Antibody substitutions against a Lacticaseibacillus cytosolic protein

The target is a cytosolic protein from Lacticaseibacillus, or possibly one domain of it: METYNDVLKLLKRYGTYVHLGKRLYDMELVAIELDRLHKTGLLENSDYARAKIILNHAHEEEVRNPLKLTTRRKDTDDR

The starting antibody Fv, with its heavy chain (HC) and light chain (LC) each numbered sequentially: VH: QVQLVQSGAEVKKPGSSVKVSCKASGGSFSRSIFSWVRQAPGQGLEWMGGIYLIRRTANYAQKFQGRVTITADESTSTAYMELSSLRSEDTAVYYCARDEYSPFGLPKLDVWGQGTMVTVSS VL: QSVLTQPPSVSGAPGQRVTISCTGGNSNIGYISSVHWYQQLPGAAPKLLIYGSNKRPSGVPDRFSGSQSGTSASLAITGLQADDEADYYCQSTDLITDRGFFGGGTQLTVL

All structures and binding effects here come from computation, not from experiment.

Does HC R55->S / LC I32->L increase binding, decrease it or leave it unchanged? Predicted binding is about unchanged, so the starting sequence remains the working design. In CDR-H2, HC R55 forms a salt bridge with target D35, whereas serine rests against target K39. The CDR-L1 leucine only grazes target N56. The antibody shifts, gaining a hydrogen bond from HC Y101 to target D35 but losing the salt bridge from LC K55 to target E60, among other changes. Gains and losses may cancel.

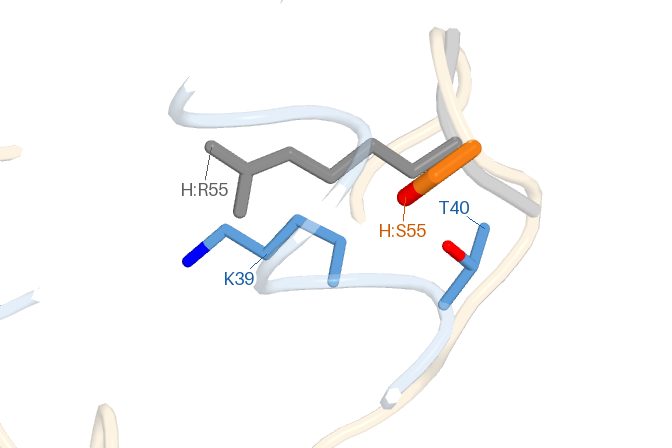
HC R55->S near target K39 and T40, with the old binder overlaid on the new pose, the old side chain gray, the new one orange and target residues blue. Only one of the repeated predictions is pictured each time, with dashes for its possible hydrogen bonds; the description keeps to bonds found in a majority of the models.

Does HC F104->H / LC S33->K compromise binding? Yes, predicted binding is severely compromised. HC F104, in CDR-H3, lies against target M27, E28, A31, L55 and H59, while LC S33 in CDR-L1 just brushes target I53. The candidate cannot be placed reliably on the target. Polar histidine may suit the phenylalanine's largely nonpolar patch poorly, but the lysine could also be responsible.

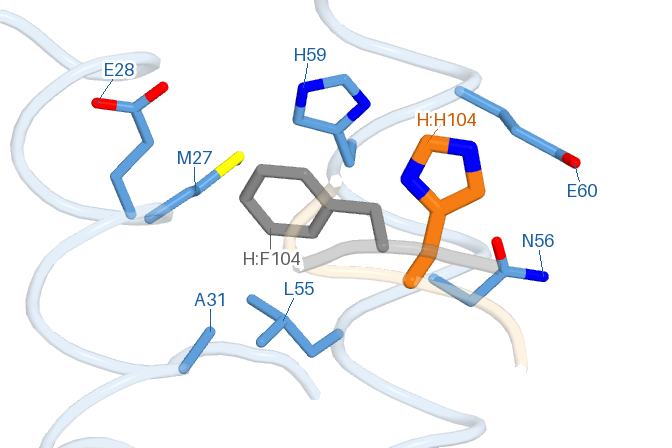
HC F104->H among target residues including M27, A31, L55 and H59.

Is LC V35->I expected to enhance or reduce affinity? It is expected to do neither. Both side chains lack a lasting target contact at this CDR-L1 position. A backbone hydrogen bond appears between LC I96 and target H38, without evident benefit, and valine stays.

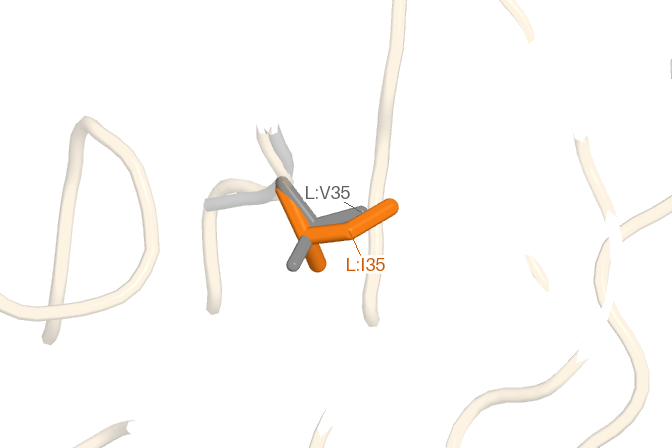
LC V35->I, with no target residue near enough to show.

Should LC Y31->L be avoided? Not necessarily; it is predicted to be neutral. The CDR-L1 tyrosine leans on target I53, and leucine keeps that contact while adding target R50. A nonpolar surface therefore seems sufficient here, with or without a ring. The working design retains tyrosine.

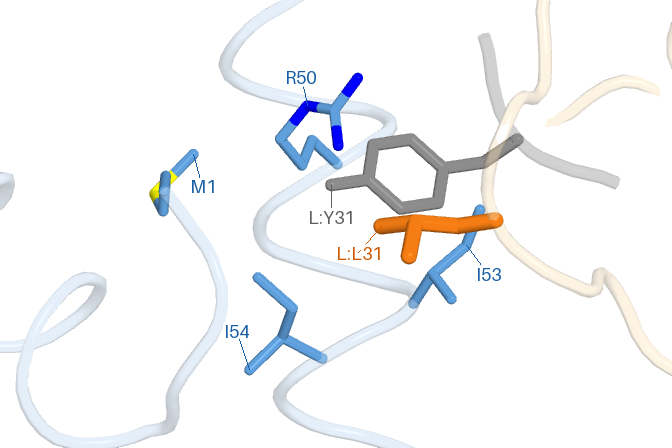
LC Y31->L beside target M1, R50, I53 and I54.

Is binding increased, decreased or unchanged with HC F104->Y / LC S33->G? It is computed to be about unchanged, and neither substitution is kept. In a shifted pose, tyrosine hydrogen-bonds to target D35 and the backbone of target A31. It gives up target M27, E28 and H59 and packs against L34, D35 and K52 instead. Glycine loses only a glancing touch on target I53, and HC R31 gains a salt bridge to target E28. The new interactions may compensate for the lost packing.

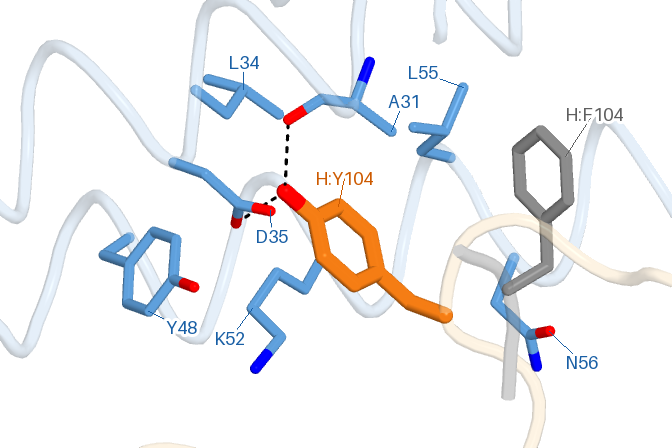
HC F104->Y with target residues including A31, L34, D35, K52 and L55.

Would HC L109->M compromise binding? No, predicted binding is intact, though no better, so leucine stays. Neither residue engages the target steadily from this part of CDR-H3. The backbone hydrogen bond from LC I96 to target H38 appears again, still with no clear benefit.

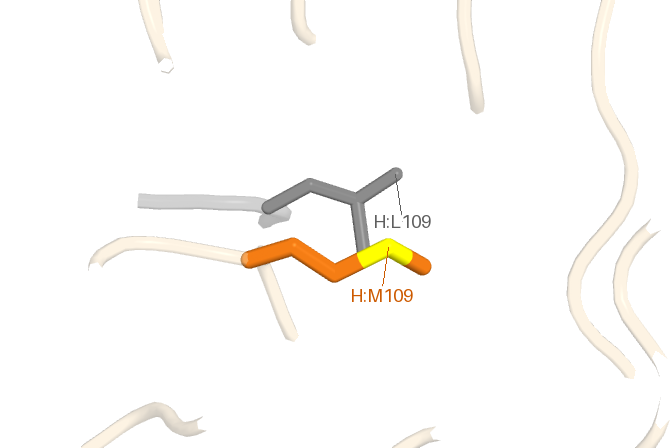
HC L109->M, with no target residue within drawing range.

Is LC I96->F likely to be affinity-enhancing or affinity-reducing? It is expected to be reducing. In CDR-L3, isoleucine fits against target H38 and N45, but with phenylalanine no dependable binding arrangement emerges. The ring may be too bulky for this spot, although there are no new contacts to confirm that.

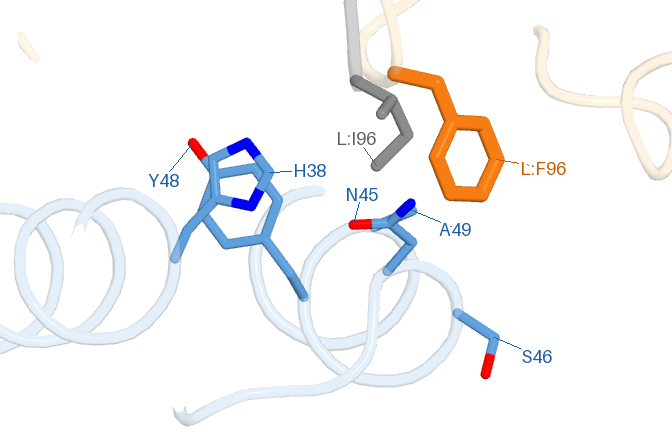
LC I96->F overlaid on the earlier pose, near target H38, N45, Y48 and A49.

Should HC R55->Y be avoided? No, it boosts predicted binding and enters the working design. The salt bridge to target D35 gives way to a tyrosine that lies along target D35, R36 and K39 and hydrogen-bonds to the backbone of target I32. As the pose shifts, HC Y52 meets target K39, HC Y101 hydrogen-bonds to target D35 and HC P103 reaches target A31, while HC G105 loses its bond to target N56.

The same HC Y52 and Y101 contacts arise in the neutral candidate carrying HC S55, so the tyrosine's own interactions are the likelier source of the gain. Even charged helix residues have carbon segments on which a ring can rest.

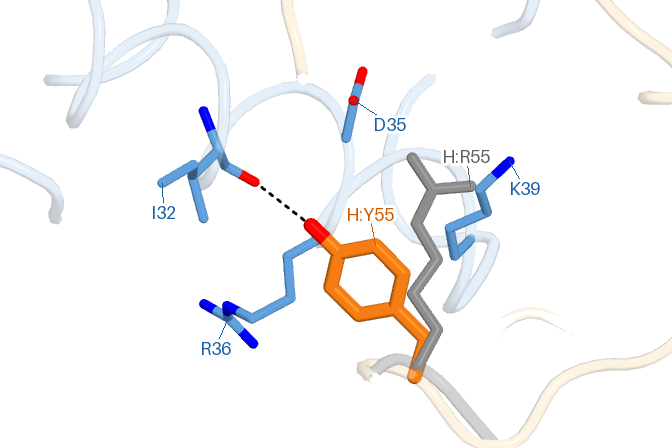
HC R55->Y by target I32, D35, R36 and K39, with the old binder overlaid on the new pose.

Does HC T57->E / HC P103->M raise binding, lower it or leave it unchanged? It lowers predicted binding. In CDR-H2, glutamate touches target K39 and T40, where threonine only skims K39. In CDR-H3, proline sits on target A31 and I32. Methionine preserves its backbone hydrogen bond to target K52 but extends into the patch used by HC F104, which loses target M27 and E28. HC Y55 also loses its hydrogen bond. Competition between neighbors is plausible, though the two substitutions cannot be separated.

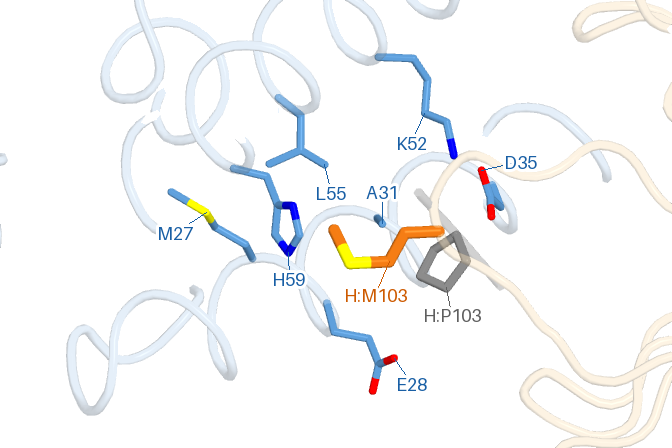
HC P103->M with target residues including M27, E28, A31, L55 and H59.

Does HC Y52->D / HC Y101->H compromise binding? Yes, the predicted loss is large. HC Y52 in CDR-H2 rests on target K39, and HC Y101 in CDR-H3 hydrogen-bonds to target D35. With both replaced, no trustworthy pose is found. At least one tyrosine probably matters, and offering an acid to a target lysine is no guarantee of a salt bridge.

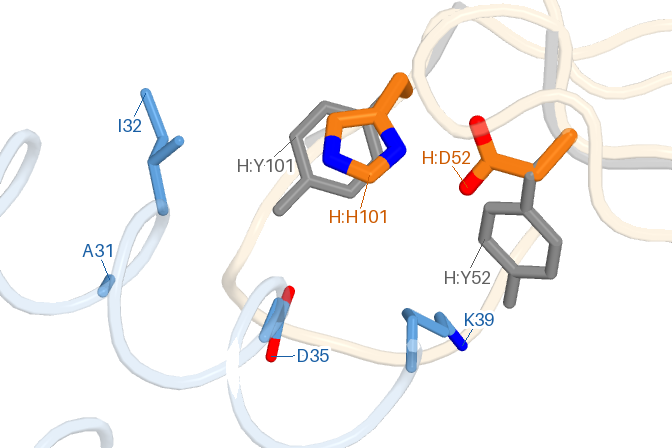
HC Y52->D / HC Y101->H overlaid on the earlier pose, with target A31, I32, D35 and K39.

Is HC F104->Q expected to enhance or reduce affinity? It is expected to reduce it. Glutamine touches and hydrogen-bonds to target H59 but abandons the ring's contacts with target M27, E28 and A31. Because this substitution comes alone, it suggests that broad packing is worth more here than a local polar bond.

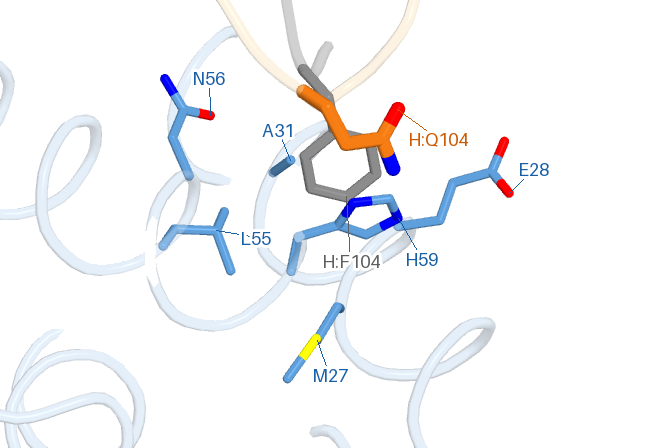
HC F104->Q near target M27, E28, A31 and H59.

Is HC P103->L one to avoid? Yes, predicted binding drops. Leucine retains target I32 and the backbone bond to target K52 but trades target A31 for E28. Meanwhile HC Y52 leaves target K39, and HC Y55 loses both its hydrogen bond and its contact with target R36. That hydrogen bond also disappears in the HC M103 candidate, so compact, rigid proline may help seat the neighboring loop.

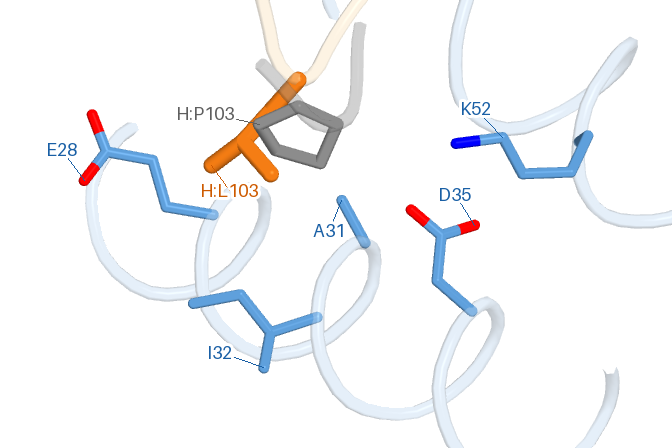
HC P103->L beside target E28, A31, I32, D35 and K52.

With HC I33->V / LC L95->F, is binding increased, decreased or unchanged? Predicted binding is increased, and both substitutions join the working design. HC position 33, in CDR-H1, has no persistent target contact before or after. In CDR-L3, phenylalanine covers target Y48, A49 and K52, just as leucine does, while LC I96 gains target Y48. The larger ring may fill this surface better, but an indirect contribution from valine cannot be excluded.

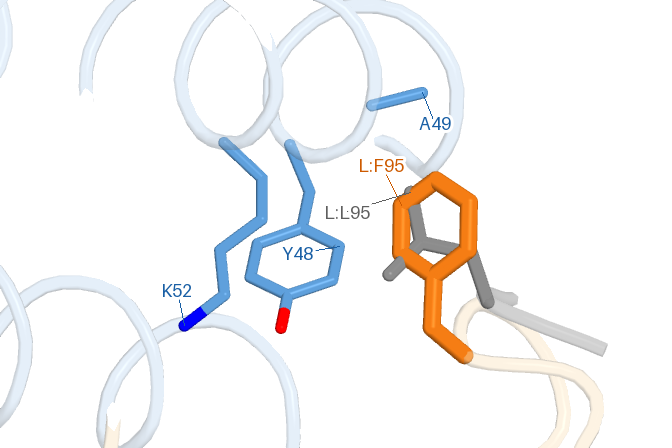
LC L95->F with target Y48, A49 and K52.

Would LC I32->F compromise binding? No, it is predicted to strengthen it, and the working design takes it up. Isoleucine reaches only target N56 from CDR-L1, whereas phenylalanine spans target K52, I53 and N56. The ring probably helps by covering more of this helix, including the nonpolar isoleucine and the lysine's carbon chain.

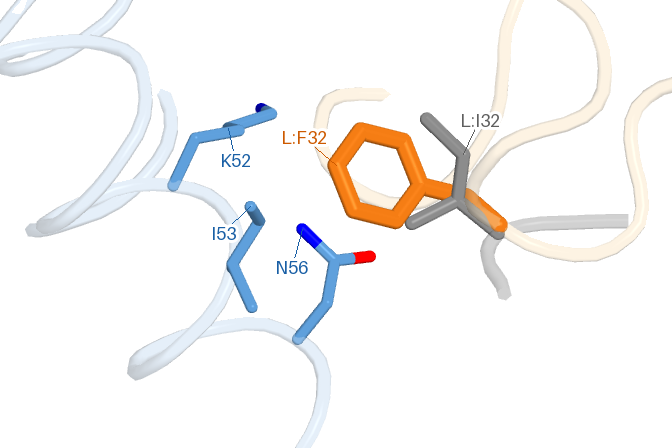
LC I32->F with target K52, I53 and N56.

Is LC F32->T likely to be affinity-enhancing or affinity-reducing? It is expected to be reducing, so phenylalanine stays. The contacts with target K52, I53 and N56 vanish, and threonine forms no stable replacement. This supports the inference that the position rewards reach and nonpolar area.

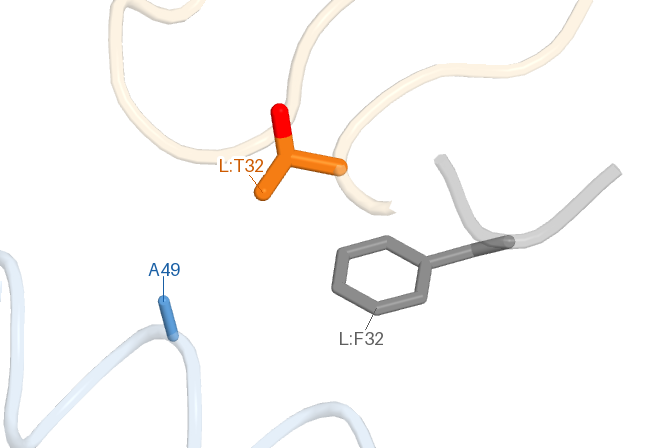
LC F32->T near target A49, with the old binder overlaid on the new pose.

Should HC F104->L / LC F95->Q be avoided? Yes, predicted binding falls sharply. Leucine keeps most of the HC F104 patch but misses target M27. Glutamine gives up packing against target Y48, A49, K52 and I53, making only a backbone hydrogen bond to target H38. The HC Y55 hydrogen bond goes too, as do contacts from HC T57 and LC Y31. The contact changes are greater at the glutamine, but either substitution could contribute.

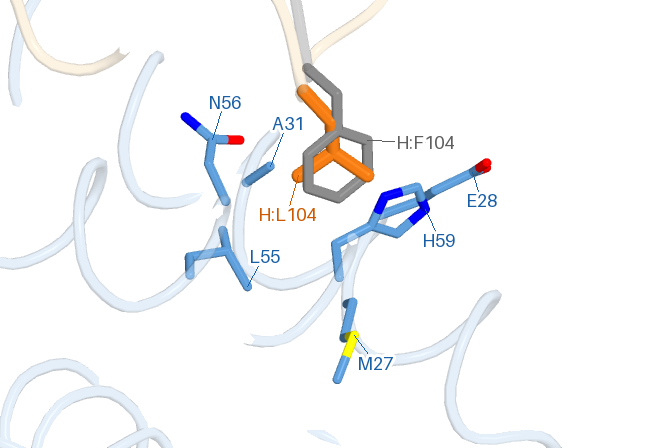
HC F104->L among target M27, E28, A31, L55, N56 and H59.

The best design overall carries HC I33->V / HC R55->Y / LC I32->F / LC L95->F. It is predicted to bind far better than the starting antibody, with moderate confidence in the modelled interface.

Its sequence is: VH: QVQLVQSGAEVKKPGSSVKVSCKASGGSFSRSVFSWVRQAPGQGLEWMGGIYLIYRTANYAQKFQGRVTITADESTSTAYMELSSLRSEDTAVYYCARDEYSPFGLPKLDVWGQGTMVTVSS VL: QSVLTQPPSVSGAPGQRVTISCTGGNSNIGYFSSVHWYQQLPGAAPKLLIYGSNKRPSGVPDRFSGSQSGTSASLAITGLQADDEADYYCQSTDFITDRGFFGGGTQLTVL

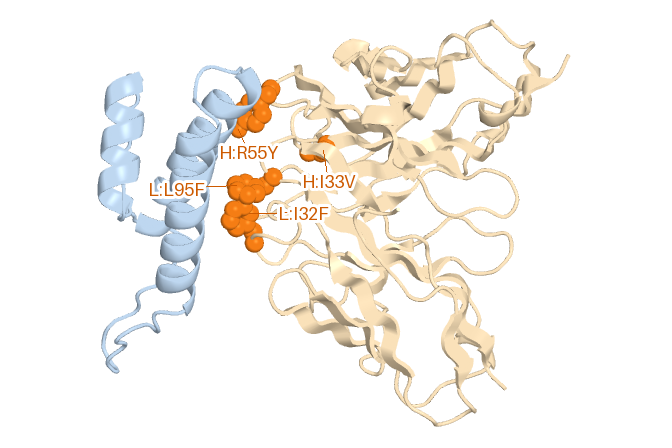
The whole final complex, with the target pale blue, the binder pale orange and side chains that differ from the start as orange spheres.

For this target, the predictions favor aromatic side chains laid across its helices. On the heavy chain, that means HC Y55 along target D35, R36 and K39, with a hydrogen bond to the target backbone, and HC F104 over target M27, E28, A31, L55 and H59. Tyrosine appears tolerable at HC 104, in a shifted pose. The predictions also favor keeping compact HC P103 against target A31 and I32, and the pair HC Y52 and Y101 at target K39 and D35.

On the light chain, they favor LC F32 over target K52, I53 and N56 and, less certainly, LC F95 over target Y48, A49, K52 and I53. LC 31 accepts tyrosine or leucine, while LC 96 fares better with isoleucine than with phenylalanine. The substitutions predicted to be worth avoiding are those that add bulk at HC 103 or LC 96, or exchange a well-packed ring for a smaller polar side chain, even one that gains a hydrogen bond.